Designing a nanobody against the ribonuclease P protein component

How does a binder grip a surface that mixes acidic side chains, polar groups and small nonpolar patches? This site on the ribonuclease P protein component from Actinomycetota spreads all three across helices, strands and loops, and any polar group buried there needs a partner to replace the water it loses. All structures and binding effects here come from computation, not measurement.

Target sequence: MLPARSRMTDAADFRSAMRQGSRSGRATVVVYVVQTGDAESMAGFAVSKAVGGAVMRNRVKRRLRAIMAALLPTLPHGTAVVIRALPRSAEVDFARLRADVTDAVDTARRKAALA

Starting nanobody: DVQLVESGGGLVQAGGSLRVSCAASGRNSNRLDMGWFRQAPGKEREFVAAITSFRDRTYYADSVKGRFTISRDSAKNTVYLQMNSLKPEDTAVYYCAAGRLYGGGRPTDEGTYDYWGQGTQVTVSS

In silico complex, binder last:
């Protein structure tokens, strides 16, 4: 369960992370990673109508929140992660979605370190 | 490599104002988190202000809050420190610093910053 204080809700935060962050894509998601300077880490979720109807979008969002609830504490403090769900995110099981997110976050973080 | 060049230091009367600038150049320098540190004679270098690449969030040492303002001009890749209501205690060499917060470093930590300018002297007379 991802605490409310760790959920990105401000549209400007999403725009900044997508503009300044390191990007990595997988079959089910695109991930952006940036360091904010704050003590708390956060995750934002962008699940558009391209993913499906409202029930499906809510299911995908709940799964992504669960994945990030487990993953976010393993990341350095002050990490902001934006996850944009692709249509295939509605078609895969939880394990595959988790693998894609984990791999994409790792890759985005490595790109950020090398930049 | 990233290069930082400070300018705008000088002599100013107590109560006055001064703006110092830090022009950044080099690969990916526009994505860096930036800070100002200062060192008075016989003292350790101390944090003054920082501005992050994420949302241009700003951080200030307690001793300068309300008097100093850090800002960024992205088009010029330049960071400014506007210093108002200056006190003799603000006399120091002011250093521009740049780095990346990756690995969990704080904007206030000297170790966060990999790149440093040469410093610019600010002297506040009574």
């Amino acid at each position: 369960m991802l605490p409310a204080r760790s959920r990105m809700t401000d549209a400007a935060d999403f725009r900044s992370a997508m503009r300044q962050g390191s990007r990595s894509g997988r079959a089910t998601v695109v991930v952006y990673v940036v360091q904010t300077g704050d003590a708390e880490s956060m995750a934002g979720f962008a699940v558009s109508k391209a993913v499906g109807g409202a029930v499906m979008r809510n299911r995908v969002k709940r799964r992504l929140r669960a994945i990030m609830a487990a993953l976010l504490p393993t990341l350095p403090h002050g990490t902001a992660v934006v996850i944009r769900a692709l249509p295939r995110s509605a078609e895969v099981d939880f394990a595959r979605l988790r693998a894609d997110v984990t791999d994409a976050v790792d890759t985005a973080r490595r790109k950020a370190a090398l930049a | 490599d990233v290069q930082l060049v400070e300018s705008g230091g000088g002599l100013v009367q107590a109560g006055g104002s001064l703006r110092v600038s830090c022009a950044a150049s080099g690969r990916n320098s526009n994505r860096l988190d930036m800070g100002w540190f200062r060192q008075a004679p016989g003292k350790e270098r101390e944090f003054v202000a920082a501005i992050t690449s994420f949302r241009d969030r700003t951080y200030y040492a307690d001793s300068v809050k309300g008097r100093f303002t850090i800002s960024r001009d992205s088009a010029k890749n330049t960071v400014y420190l506007q210093m108002n209501s200056l006190k003799p205690e603000d006399t120091a060499v002011y250093y521009c610093a740049a780095g990346r917060l990756y690995g969990g470093g704080r904007p206030t930590d000297e170790g966060t910053y990999d790149y440093w300018g040469q410093g610019t002297q600010v002297t506040v007379s009574s």

Residues are numbered sequentially along each chain, not by an antibody scheme. Each step makes substitutions in the nanobody and is compared with the parent sequence, the best design so far.

Step 1. Q: What do F54K and R57S do together? In CDR2, F54 rests against target D13, S16, A17, V34 and T36, while R57 forms salt bridges with target D13 and D38. A: The predicted effect is strongly negative, and no reliable pose emerges. Losing both an aromatic surface and two ion pairs is a plausible cause, though their shares cannot be separated.

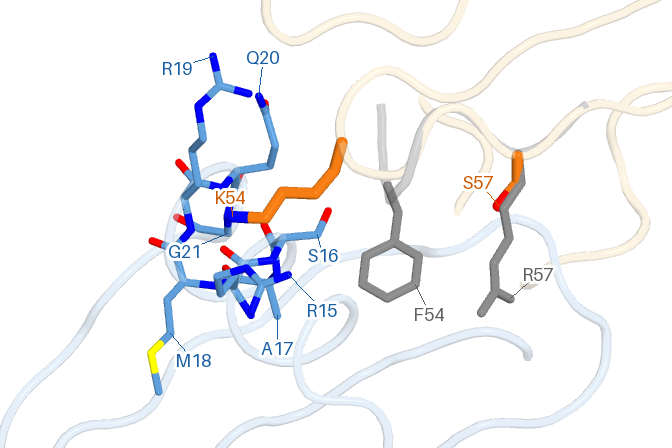
F54K and R57S overlaid on the parent pose near target S16, A17 and Q20, with old side chains gray, new ones orange and target residues blue. Only one of the repeated predictions is pictured each time, with dashes for its possible hydrogen bonds; the text counts only contacts that most of the models share.

Step 2. Q: How does F54Q fare with G103S? F54 covers the same patch, and G103 in CDR3 grazes target P76. A: The pair is predicted to be strongly deleterious, leaving the pose uncertain. Glutamine may be a poor replacement for the ring, but serine could also restrict the loop.

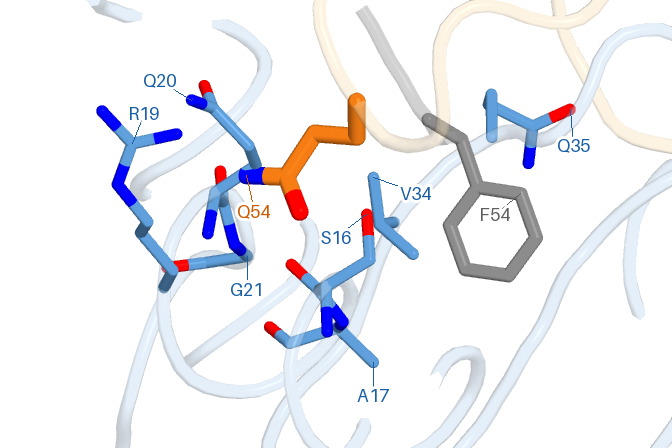
F54Q overlaid on the parent pose near target S16, A17 and V34.

Step 3. Q: What follows from R31I, at a CDR1 arginine that hydrogen-bonds to the backbone of target Q20? A: The predicted effect is negative. The model settles on no clear pose, perhaps because isoleucine's side chain cannot donate that bond.

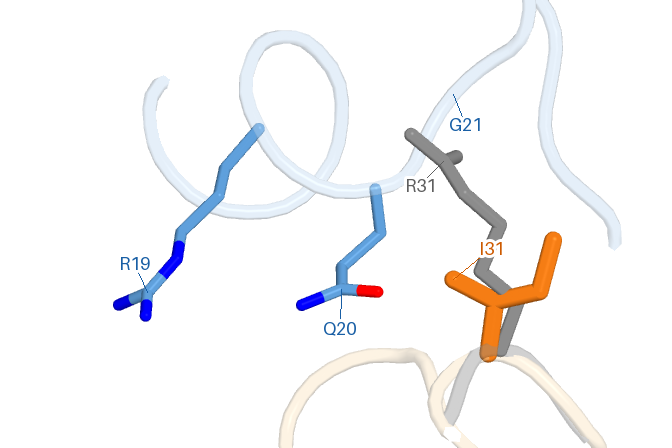
R31I beside target R19, Q20 and G21.

Step 4. Q: And R100I? This CDR3 arginine hydrogen-bonds to the backbone of target A112 and A115 and lies against A115. A: It is predicted to be strongly deleterious, with no dependable pose. Arginine probably satisfies exposed carbonyls at the end of the target's helix, which a hydrocarbon cannot do.

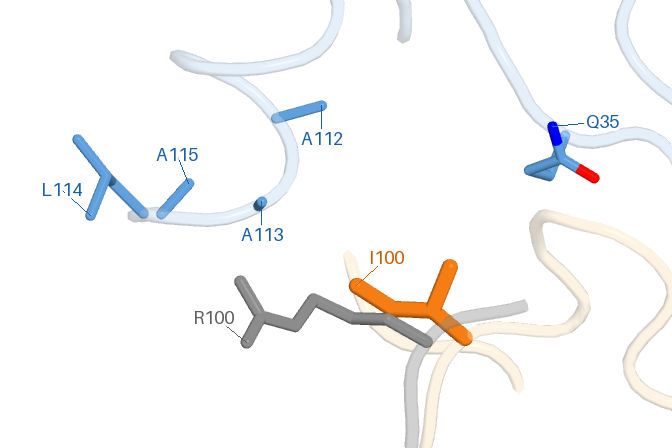
R100I overlaid on the parent pose near target A112, A113 and A115.

Step 5. Q: What comes of N30G with G103K? N30 in CDR1 only brushes target Q20, as G103 does target P76. A: The combination is predicted to be neutral, so the parent sequence stays. G30 has no lasting contact, K103 grazes target A115, and R100 loses its bond to target A112. Both positions seem peripheral.

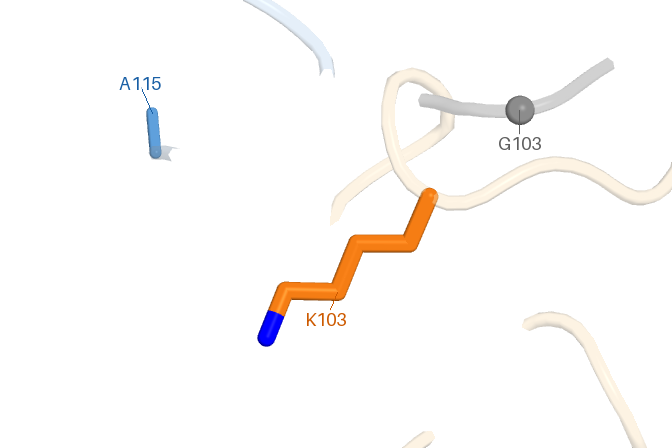
G103K near target A115, with the parent overlaid on the new pose.

Step 6. Q: What happens with S53F, where the CDR2 serine lightly touches target S16 and Q20? A: The predicted effect is strongly positive, and this becomes the parent sequence. F53 lies against target Q20 and bonds to it through its own backbone, while the backbone bond of R55 moves from target S16 to Q20. The ring likely fills unused space and settles the loop.

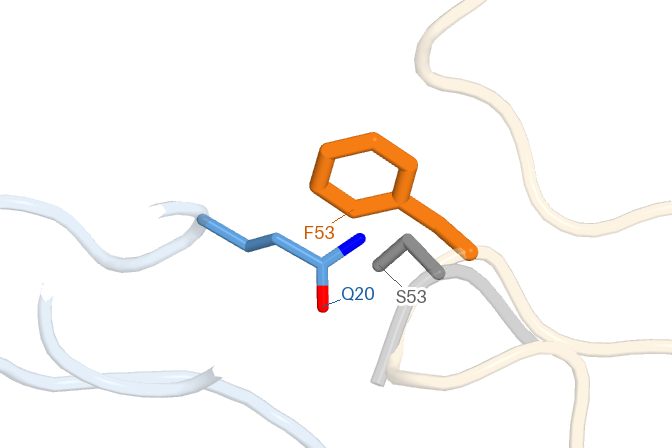
S53F beside target Q20.

Step 7. Q: How does R57H affect the design, given the arginine's salt bridges to target D13 and D38? A: A large negative effect is predicted, and the pose is unresolved. Histidine is shorter and mostly uncharged, so it probably cannot link the two carboxylates.

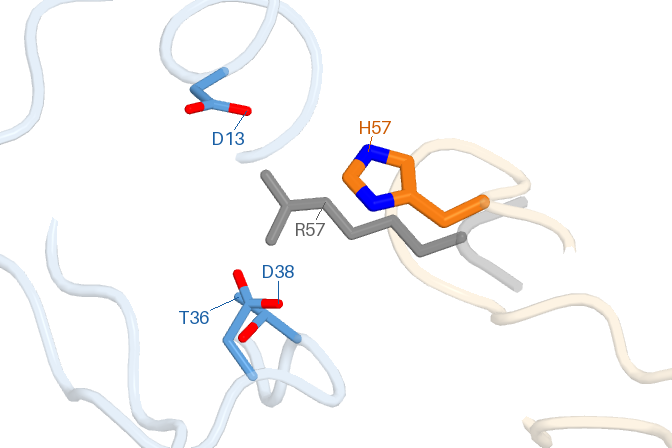
R57H near target D13, T36 and D38.

Step 8. Q: What does F54Y do to the ring that sits on target D13, S16, A17, V34 and T36? A: It is predicted to be beneficial and is carried forward. Y54 still lies on target S16, V34 and T36, and now hydrogen-bonds to both the side chain and backbone of D13. The hydroxyl appears to find polar partners at little cost to packing.

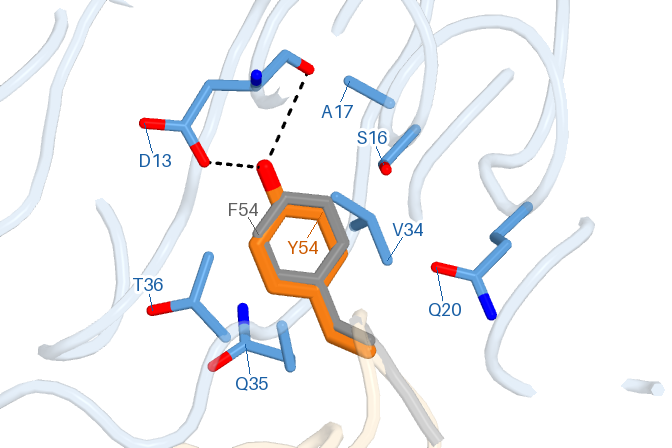
F54Y among target D13, S16, V34 and T36.

Step 9. Q: What about N28T with Y102L? N28 in CDR1 skims target A115, and Y102 in CDR3 rests on target A113. A: The predicted effect is positive, and both join the parent sequence. T28 still only skims A115, whereas L102 contacts both target A112 and A113. Leucine may suit these methyl groups better, although neither substitution is tested alone.

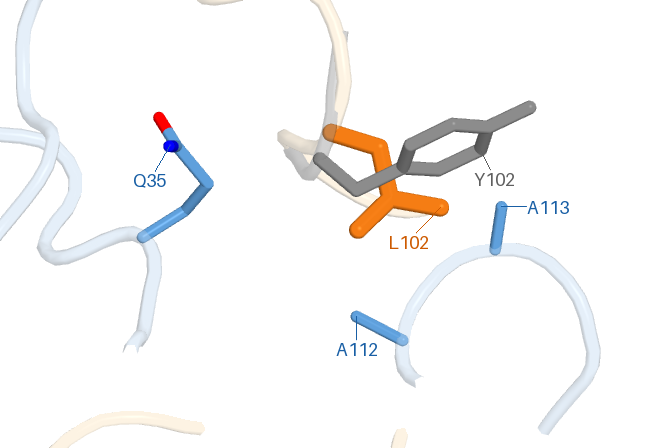
Y102L beside target Q35, A112 and A113.

Step 10. Q: How do F53G and L102Q fare? F53 lies against and bonds to target Q20, and L102 covers target A112 and A113. A: Together they are predicted to be strongly deleterious. G53 keeps the backbone bond but not the packing, and Q102 lies on target Q35 and A112. Among other shifts, R55 and R100 lose their bonds to target Q20 and A113, respectively. Reduced nonpolar contact at either position could be responsible.

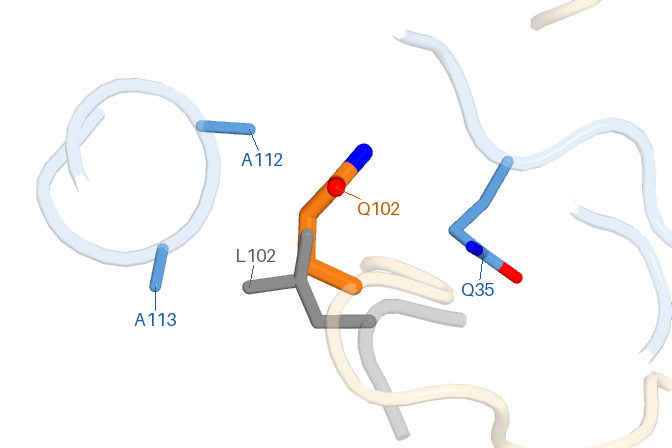
L102Q beside target Q35, A112 and A113.

Step 11. Q: What results from D33N with Y59H? D33 in CDR1 has no persistent target contact, while Y59 in CDR2 hydrogen-bonds to target D38. A: The pair is predicted to be beneficial, and both are kept. Neither new residue touches the target consistently; T28 now rests on target A115, and L101 loses its packing on target Q35. These contacts do not explain the gain, though removing a negative charge may help against an acidic site.

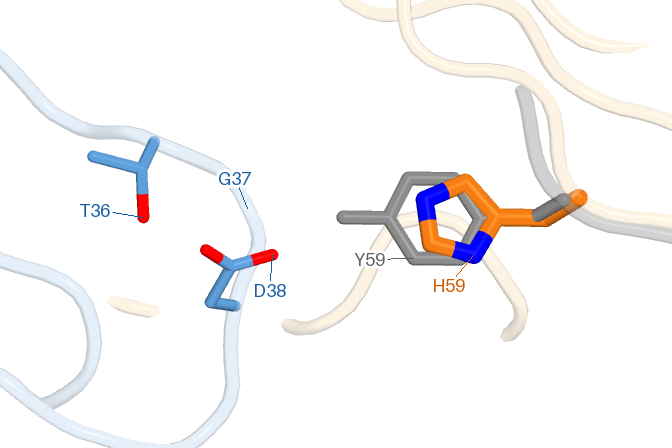
Y59H near target T36, G37 and D38.

Step 12. Q: What is the effect of R55Y? This CDR2 arginine forms salt bridges with target D10 and D13, lies along A12 and S16, and bonds to Q20 through its backbone. A: The predicted effect is strongly negative, with no trustworthy pose. Tyrosine offers bulk but no charge, which probably leaves the aspartates poorly matched.

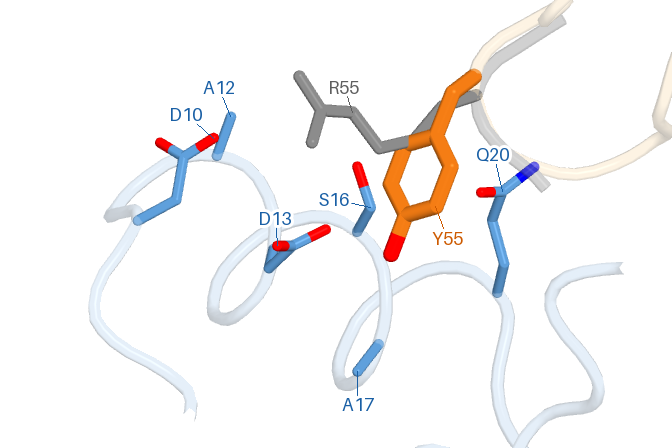
R55Y overlaid on the parent pose near target D10, A12, D13 and S16.

Step 13. Q: What do F53T and Y54V do? F53 contacts target Q20, and Y54 bonds to target D13 while covering S16, V34 and T36. A: They are predicted to be strongly deleterious. T53 retains only the backbone bond, and V54 reaches only target T36. R31 and R55 lose their bonds to target Q20, and T28 its packing on target A115. These short, branched side chains seem unable to fill the space of the rings.

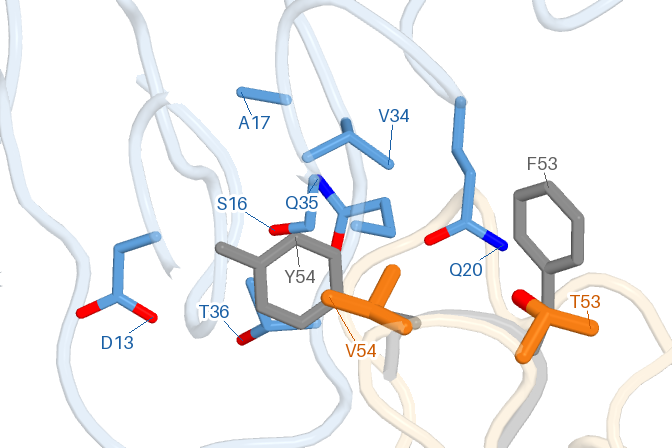
F53T and Y54V near target D13, Q20, V34 and T36.

Step 14. Q: How does Y54L alone compare, replacing the tyrosine on target D13, S16, V34 and T36? A: The predicted effect is negative and large, and no pose is well supported. Leucine lacks both the flat ring and the hydroxyl, suggesting that hydrophobicity alone is insufficient here.

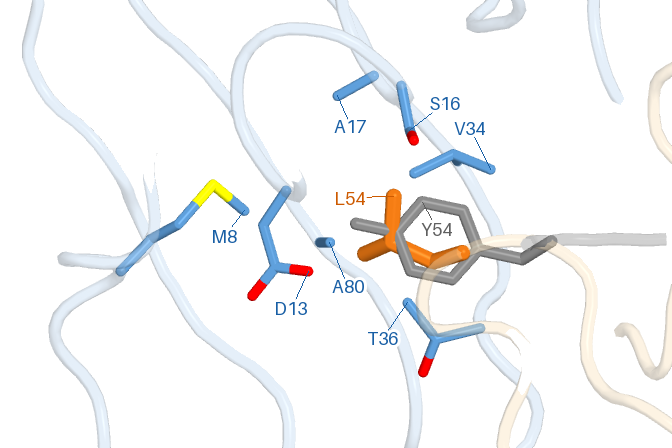
Y54L among target D13, S16, V34 and T36.

Step 15. Q: What follows from R57N with L101H? R57 pairs with target D13 and D38, while L101 in CDR3 just brushes target Q35 and G37. A: The combination is predicted to be strongly deleterious. N57 only grazes target T36 and D38. H101 contacts target A113 and bonds to its backbone, and T52, F53 and H59 gain contacts, but R100 loses its bonds to target A112 and A113. The lost salt bridges are a likely cause, consistent with R57H, though H101 may also displace R100.

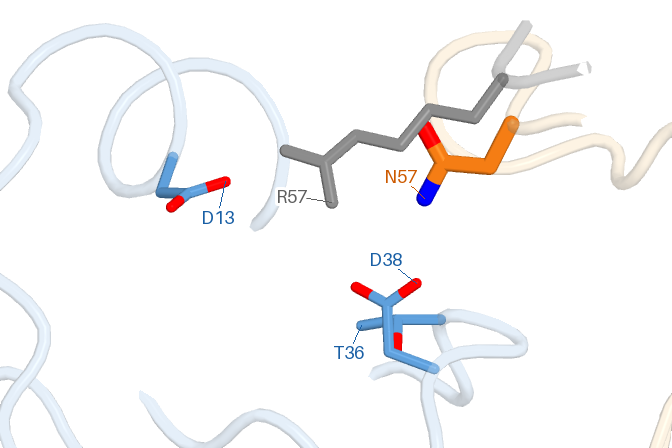
R57N near target D13, T36 and D38.

Step 16. Q: How does Y54A fare with G104I? Y54 bonds to target D13 and covers S16, V34 and T36, while G104 in CDR3 lightly touches target Q35, P76 and H77. A: A strongly negative effect is predicted, without a credible pose. Alanine probably leaves a gap, as other replacements of the ring suggest, and isoleucine may also crowd the loop.

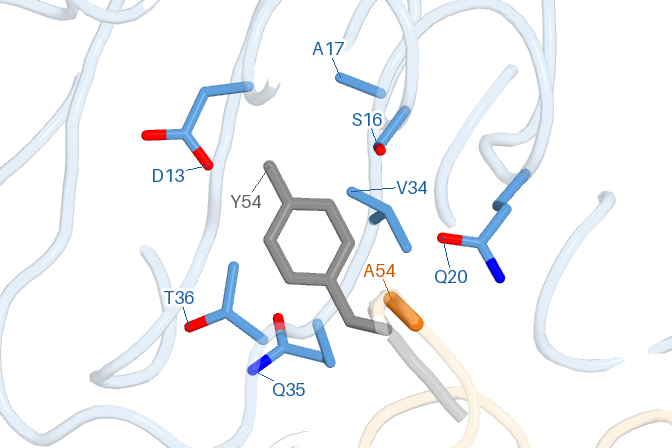
Y54A overlaid on the parent pose near target D13, S16, V34 and T36.

The best design overall comes from step 11 and carries N28T, D33N, S53F, F54Y, Y59H and Y102L. It is predicted to bind far better than the starting nanobody, and its interface is modelled with confidence.

Final nanobody: DVQLVESGGGLVQAGGSLRVSCAASGRTSNRLNMGWFRQAPGKEREFVAAITFYRDRTHYADSVKGRFTISRDSAKNTVYLQMNSLKPEDTAVYYCAAGRLLGGGRPTDEGTYDYWGQGTQVTVSS

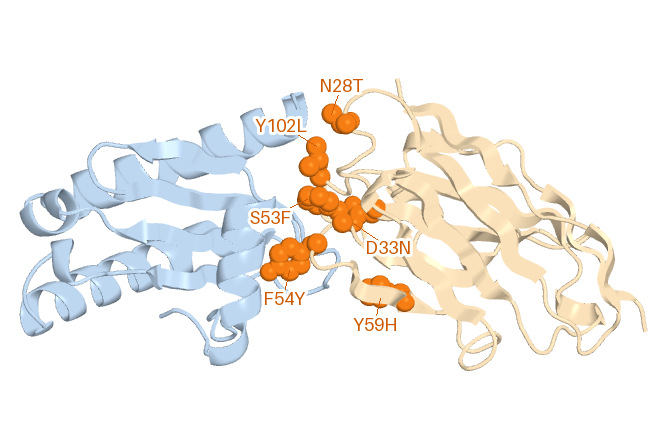
The final complex, with the target pale blue, the nanobody pale orange and side chains that differ from the start as orange spheres.

What does this target want from a binder? The predictions favor a CDR2 that combines rings with positive charge. F53 lies against target Q20, and Y54 covers target S16, V34 and T36 while bonding to D13. R55 pairs with target D10 and D13, and R57 with target D13 and D38.

Around this core, the predictions favor arginines that bond to the target's backbone: R31 at target Q20, and R100 at target A112 and A113. Leucine at nanobody position 102 appears to suit those same alanines, although the evidence comes only from paired substitutions. Nanobody positions 30 and 103 seem more permissive, and the bond from Y59 to target D38 appears dispensable.

The models argue against uncharged replacements for these four arginines, small residues at position 53 and nonaromatic ones at position 54.